Biochemist: The target is a cytochrome c domain-containing protein from Thermoactinomyces: MKRTGWFFGALCGLLLLAGCNSGGNPNTSQNQNGTTTASDPQTVYMNNCSSCHGGNRQGAMGPSLQKISEKMNKDEILQVLENGKGSMPAQSHIPQDQREKLADWLIGQP

The starting antibody Fv, numbered sequentially along each chain, is: VH: EVQLQQSGADLVKPGASVKLSCTASGFTITSSFMHWVKQRPEQGLEWIGRINPYNGVTKYDPKFQGKATITTDTSSNTAYLQLSSLTSEDTAVYYCASTSARYLLALAYWGQGTSVTVSS VL: DIQMTQSPASLSASVGETVTITCRASGNIDGWLAWYQQKQGKSPQLLVYSDNKLVDGVPSRFSGSGSGTQYSLKINSLQPEDFGSYYCQHSFSPLATFGGGTKLEIK

The two are predicted to dock like this:
């Protein structure tokens, strides 16, 4: 009688786009933001980007982001973050102000 | 409405130099990359190079290093192409083009072209 | 230097036909590819960016596709205004090289 229910399996599994987020940190919940804020761009990078682009931005499954200022300006980086490109999914879960700080940080890196 | 307005046609002698201009309206060139493209009569498009007006950094196709110099004047919202030591092989239409970040690095806007004729 | 080899160099087709133009890059350009249309006597115009995304206002009968080194522009159901020349271009640093072009003529 107690047949479980039936959780909604709407499942959509949208996990489809597996992208490169398999970093495994179950995300978000993480990193207590208690002290270091999630707005620190290096932390935002490590939590959201390094699994594909490497811990030193050297590239891995995604391309190198080193010297990105030679290829793109801030606004192009923001467009890629907002909309994705190719197999890189949009990063719209990162708040806009953090995406702007991330883009500025990336432009300033070697 | 975005527009790239190029300078008028030029007839020049071999060995001279020419400086073409491209003035943008409807956007500020420091928000884009400015490119120059050559097209000889009945030929394809050849990329000459680009400049980032925000920081002045240029990149050139090796075929145009020493031939072409790309500069900008941000106060007049204008990009320039200077061609030196002109020969008959420089006879072409020269286009300026700009990126728009919504289309990433593609050339979203194009000027009307400037015809340069090198003749003795 | 990444070179773009575009084929065919010219193509004749009738209104209503479907045509495909191809570009091959000499190295991986990772989808940093654009397609341009140039009508006789006019400036080029951007049709497709990021290999497969249409510029606003471009009809959906145009489509881009590809990956790595091989890319295509497909035009379904050709219309009279589609005749002209087409160019691919990579924007994969450090250079931004064009393909040799394809002249599409009405048969």
């Amino acid at each position: 009688m107690k047949r479980t229910g039936w959780f909604f399996g709407a499942l959509c599994g949208l996990l489809l786009l597996a992208g490169c987020n398999s970093g495994g940190n179950p995300n978000t919940s993480q990193n207590q933001n208690g002290t270091t804020t999630a707005s620190d761009p290096q932390t935002v990078y490590m939590n959201n980007c390094s699994s594909c682009h490497g811990g030193n931005r050297q590239g891995a499954m995604g391309p190198s982001l080193q010297k990105i200022s030679e290829k793109m300006n801030k606004d192009e980086i923001l467009q890629v973050l907002e909309n994705g490109k190719g197999s890189m999914p949009a990063q719209s879960h990162i708040p806009q102000d953090q995406r702007e700080k991330l883009a500025d940080w990336l432009i300033g890196q070697p | 409405e975005v527009q790239l307005q190029q300078s008028g046609a030029d007839l020049v002698k071999p060995g001279a130099s020419v400086k073409l201009s491209c003035t943008a309206s409807g956007f500020t060139i420091t928000s884009s990359f400015m490119h120059w493209v050559k097209q000889r009569p009945e030929q394809g498009l050849e990329w000459i190079g680009r400049i980032n007006p925000y920081n002045g950094v240029t990149k050139y196709d090796p075929k145009f290093q020493g031939k072409a110099t790309i500069t900008t004047d941000t106060s007049s919202n204008t990009a320039y192409l200077q061609l030196s030591s002109l020969t008959s092989e420089d006879t072409a239409v020269y286009y300026c083009a700009s990126t728009s970040a919504r289309y990433l690095l593609a050339l979203a806007y194009w000027g009307q072209g400037t015809s340069v004729t090198v003749s003795s | 230097d990444i070179q773009m080899t575009q084929s065919p160099a010219s193509l004749s087709a009738s209104v209503g036909e479907t045509v495909t133009i191809t570009c091959r890059a000499s190295g991986n350009i990772d989808g940093w590819l654009a397609w341009y249309q140039q009508k006789q006597g006019k400036s080029p115009q951007l049709l497709v960016y990021s290999d497969n995304k249409l510029v606003d206002g471009v009809p959906s009968r145009f489509s881009g596709s590809g990956s790595g080194t091989q890319y295509s522009l497909k035009i379904n159901s050709l219309q009279p205004e589609d005749f002209g020349s087409y160019y691919c271009q990579h924007s994969f640093s450090p250079l931004a090289t064009f393909g040799g072009g394809t002249k599409l003529e009405i048969k």

Structural biologist: All structures and binding outcomes here are computed predictions, not measurements.

Biochemist: Would heavy S32→D/light S50→W be expected to raise or lower binding relative to the start?

Structural biologist: Lower it sharply, most likely. Heavy S32 only grazes target N73, and light S50 target K85. The variant has no reliable placement, so neither change can be singled out.

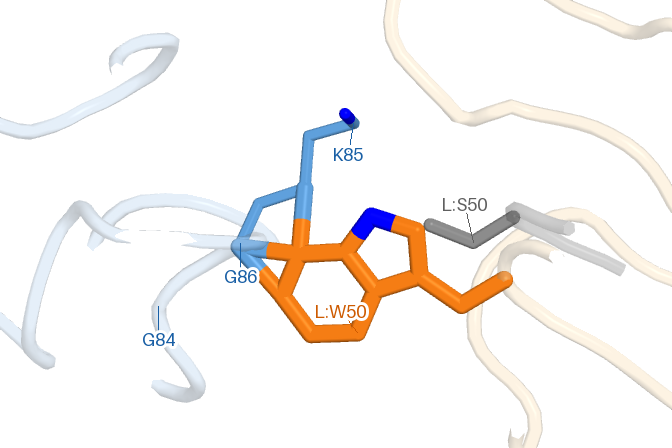
Light S50→W beside target G84, K85 and G86, with the old side chain gray, the new orange and target residues blue. In every panel, a dashed line is a polar contact in that particular model; a bond that most other predictions lack is treated as absent in the text.

Biochemist: Is heavy S32→G/light S91→D a stronger or weaker binder than the start?

Structural biologist: Neither; predicted binding is similar, so the start stays. Heavy G32 still grazes target N73, and light 91, previously without steady contact, gains a backbone hydrogen bond to target K71. Other contacts form, but heavy N52 loses target N73 and light W32 loses target M72, perhaps cancelling the gains.

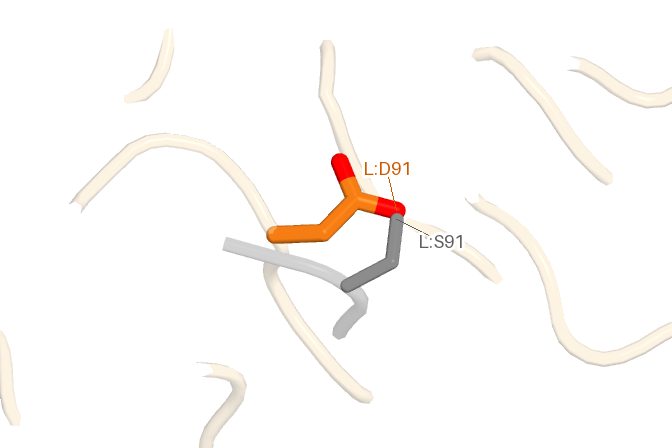
Light S91→D, with no target residue close enough to draw.

Biochemist: Is heavy N52→L/heavy A101→S/light F92→Y a gain or a loss?

Structural biologist: A large predicted loss. Leucine cannot reproduce heavy N52's hydrogen bond to target N73. Heavy A101 rests against target D75 and E76, while light F92 skims target K71. With no dependable pose afterward, the cause stays open.

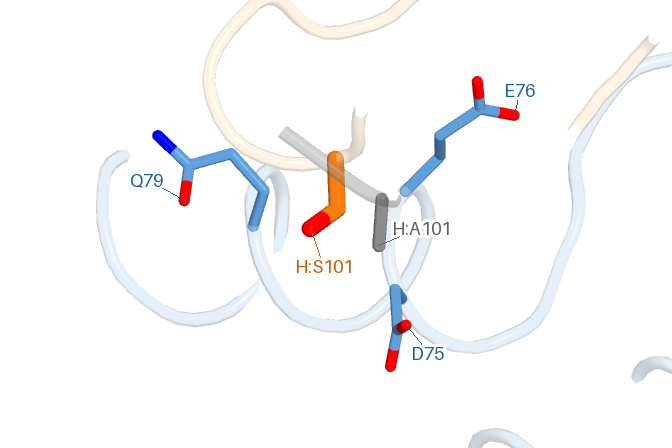
Heavy A101→S beside target D75, E76 and Q79.

Biochemist: Is the binder worse after light G31→L?

Structural biologist: Yes, it is predicted to bind worse. This CDR-L1 glycine just reaches target K85, and the variant's placement is uncertain. Leucine may crowd the loop or restrict its backbone.

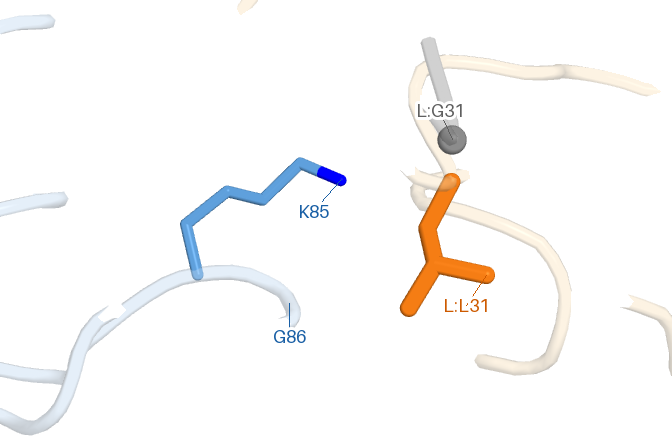
Light G31→L beside target K85 and G86.

Biochemist: Would heavy F33→V raise or lower binding?

Structural biologist: Lower it greatly, by prediction. The CDR-H1 ring lies against target K71, M72 and N73. Valine yields no convincing pose, probably because it cannot cover that surface.

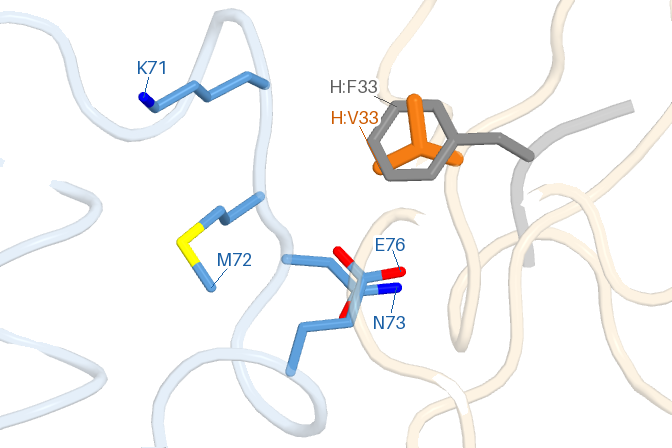
Heavy F33→V beside target K71, M72, N73 and E76.

Biochemist: Does heavy L105→W/light D30→W make a stronger or weaker binder?

Structural biologist: A much weaker one, as modelled. Heavy L105 sits against target K71 and E76, and light D30's backbone hydrogen-bonds to target K85. Either tryptophan might be too bulky, but no trustworthy pose shows which.

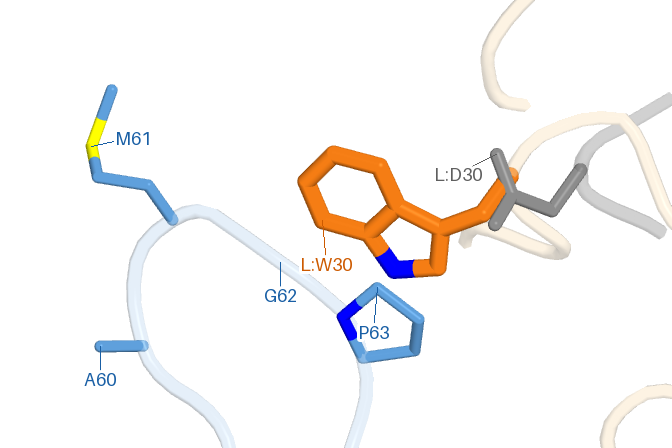
Light D30→W with target A60, M61, G62 and P63.

Biochemist: Would you call light K53→R a gain or a loss?

Structural biologist: A predicted gain, making this the best design so far. The CDR-L2 lysine has no steady contact, whereas arginine brushes target N83, G84 and K85. Its longer reach and extra hydrogen-bond donors may suit that loop's backbone.

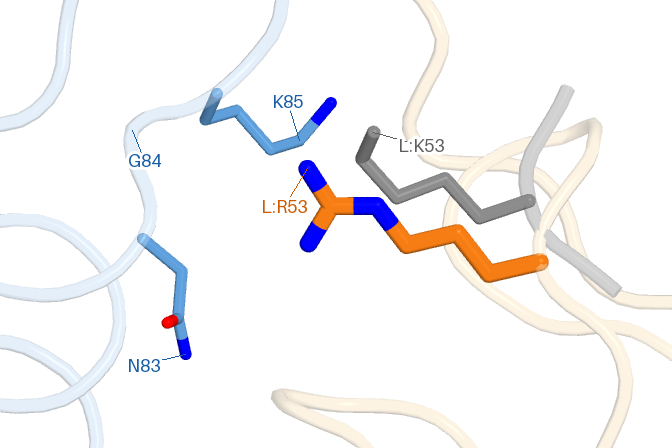
Light K53→R beside target N83, G84 and K85.

Biochemist: Does adding heavy F33→W/light W32→D make that design worse?

Structural biologist: No, predicted binding improves, and both changes carry forward. Heavy 33 goes from contacting target M72 and N73 to covering target E70, K71 and M72, with a hydrogen bond to target E76 that phenylalanine's ring cannot donate. Light 32 trades packing against target M72 and K85 for a salt bridge to that lysine.

Light D30's hydrogen bonding also moves from target K85 to S87, and heavy S31 replaces heavy N52 in bonding to target N73. This step alone cannot divide the credit.

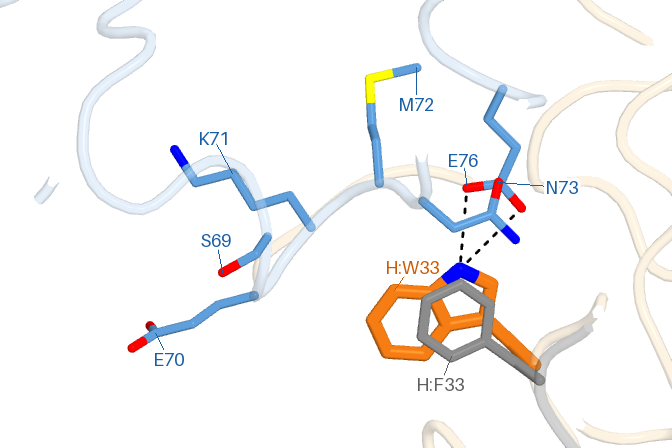
Heavy F33→W beside target S69 through N73 and E76.

Biochemist: Relative to the best design so far, would heavy R102→K raise or lower binding?

Structural biologist: Neither; expected binding is about the same, and arginine stays. Both positive side chains merely skim target Q79 from CDR-H3.

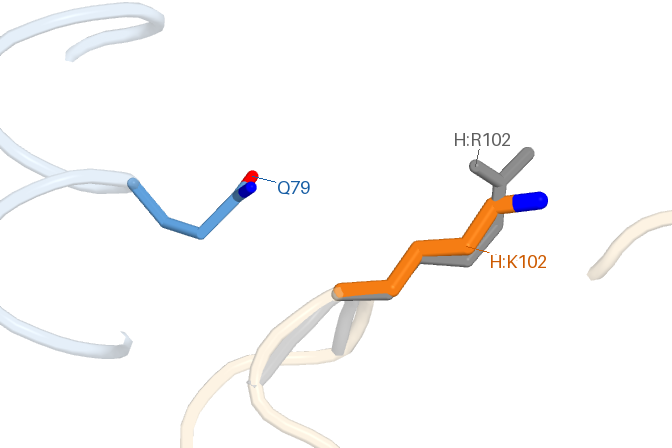
Heavy R102→K beside target Q79.

Biochemist: Which describes heavy W33→L, stronger or weaker?

Structural biologist: Far weaker, by prediction, with no reliable pose. Leucine lacks both the ring covering target E70, K71 and M72 and the donor for target E76. Together with valine's result, this suggests hydrophobicity alone is insufficient.

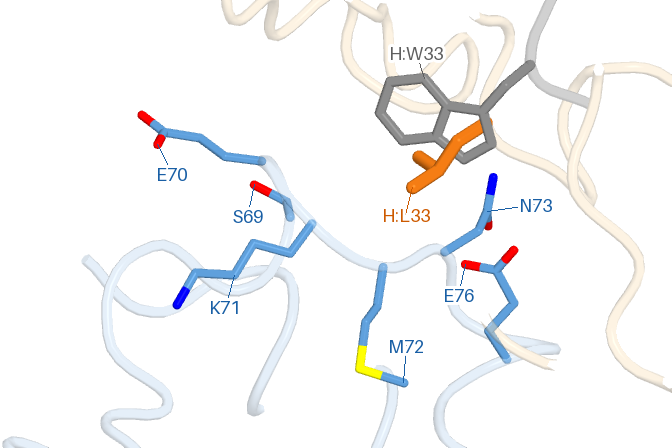
Heavy W33→L beside target S69 through N73 and E76.

Biochemist: Is heavy L104→R/light R53→L a gain or a loss?

Structural biologist: A large computed loss. Beforehand, heavy L104 leans on target K85, and light R53 by now hydrogen-bonds to the backbone of target N83 and G84. The variant cannot be placed confidently; positive charge beside the lysine or lost hydrogen bonds could be responsible.

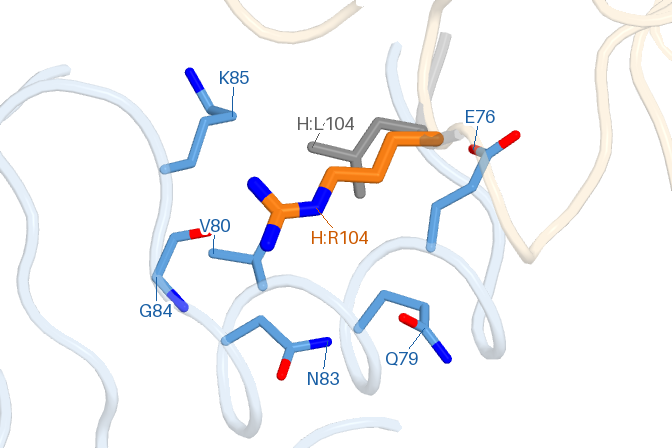
Heavy L104→R, laid onto the earlier design's pose, near target E76, Q79, V80 and N83 through K85.

Biochemist: Is binding worse after heavy L104→V/light D30→L?

Structural biologist: Yes, far worse in the prediction, with no settled pose. Valine may fall short of target K85, which heavy L104 reaches. Light D30 contacts target G86 and hydrogen-bonds to target S87, bonding that a leucine side chain cannot supply. Either could matter.

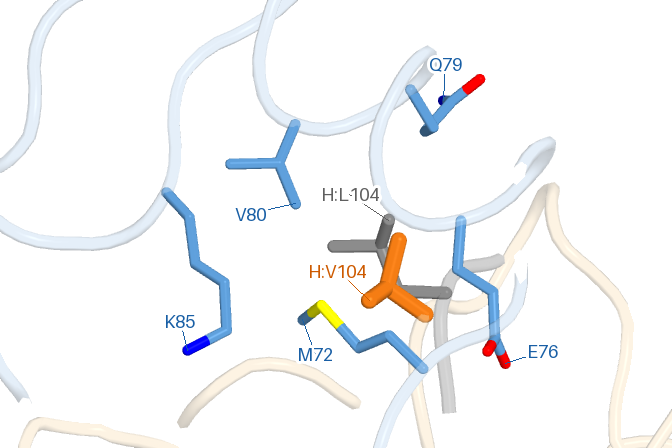
Heavy L104→V beside target M72, E76, Q79, V80 and K85.

Biochemist: Would heavy S31→G/light N28→E/light F92→E be expected to raise or lower binding?

Structural biologist: Raise it, most likely, and all three are kept. Heavy 31 retains its backbone hydrogen bond to target N73, light 28 still has no steady contact, and light 92 leaves target M72 to graze target K71. These contacts don't explain the improvement.

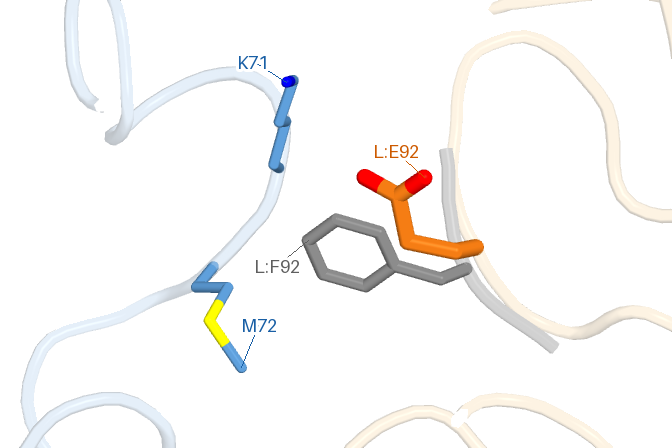
Light F92→E beside target K71 and M72.

Biochemist: Is heavy W33→F/heavy T99→G/heavy L105→P stronger or weaker than that design?

Structural biologist: Much weaker, as modelled, and without a dependable pose. All three original residues meet target E76: heavy W33 by hydrogen bond, heavy T99 faintly and heavy L105 by packing. Phenylalanine removes the donor, while glycine and proline might reshape CDR-H3.

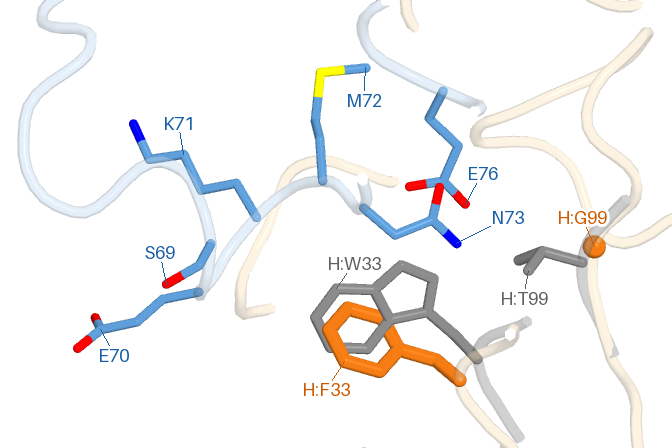
Heavy W33→F/heavy T99→G, laid onto the earlier design's pose, near target S69 through N73 and E76.

Biochemist: Is light D32→W a gain or a loss, in your view?

Structural biologist: A large predicted loss. Tryptophan again lies against target M72 and K85, but the salt bridge disappears, as do light D30's contacts with target G86 and S87. Light D30's backbone returns to target K85. This lone reversal suggests aspartate matters in its own right.

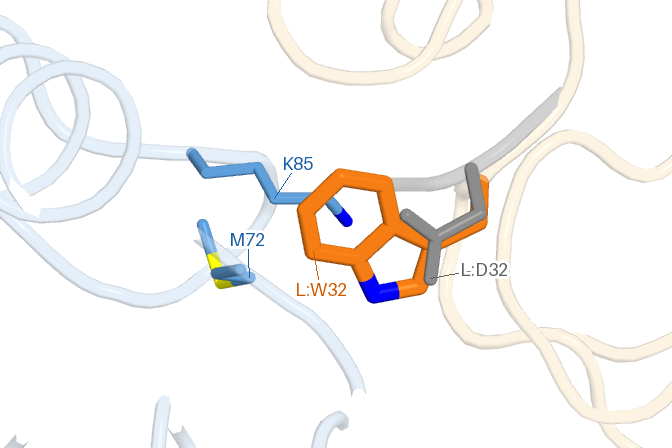
Light D32→W near target M72 and K85, with the old binder laid onto the new pose.

Biochemist: Does light D30→I/light D32→E/light R53→H bind worse than the best design so far?

Structural biologist: Yes, predicted binding is far worse. The original residues hold target S87, K85 and the N83 and G84 backbone, respectively. Glutamate keeps the charge, but isoleucine's side chain cannot hydrogen-bond and histidine is shorter than arginine. No clear pose emerges, and their effects cannot be separated.

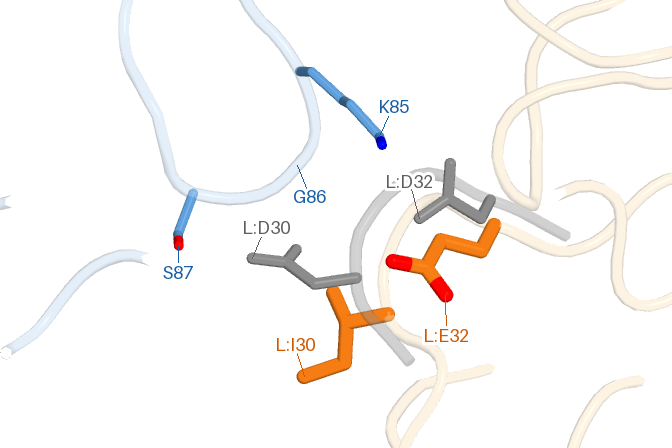
Light D30→I/light D32→E beside target K85, G86 and S87.

Biochemist: Which design is best overall?

Structural biologist: The one carrying heavy S31→G/F33→W and light N28→E/W32→D/K53→R/F92→E. It is predicted to bind far better than the start, with moderate confidence in its interface: VH: EVQLQQSGADLVKPGASVKLSCTASGFTITGSWMHWVKQRPEQGLEWIGRINPYNGVTKYDPKFQGKATITTDTSSNTAYLQLSSLTSEDTAVYYCASTSARYLLALAYWGQGTSVTVSS VL: DIQMTQSPASLSASVGETVTITCRASGEIDGDLAWYQQKQGKSPQLLVYSDNRLVDGVPSRFSGSGSGTQYSLKINSLQPEDFGSYYCQHSESPLATFGGGTKLEIK

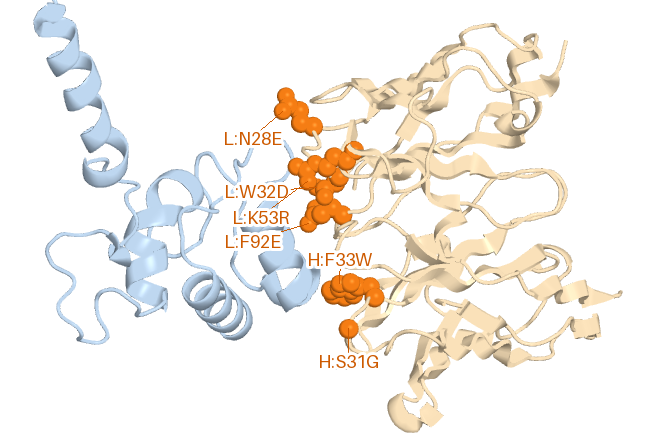
The final complex, target pale blue and binder pale orange, with side chains that differ from the start as orange spheres.

Biochemist: What does this target want from a binder?

Structural biologist: The predictions favor an aromatic at heavy 33, with tryptophan covering target E70 through M72 and hydrogen-bonding to target E76. Around it, heavy A101 and L105 pack against target E76, heavy R50 bonds to target E70's backbone, and heavy G31's backbone meets target N73.

At the target's N83 to S87 loop, they favor heavy L104 and light D32 against target K85, flanked by hydrogen bonds from light R53 and D30. They disfavor smaller aliphatic residues at heavy 33, leucine at light 31 and tryptophan at light 32. Hydrophobic residues at light 30 and replacements for heavy L104 or L105 also look risky, though that evidence comes only from combined changes.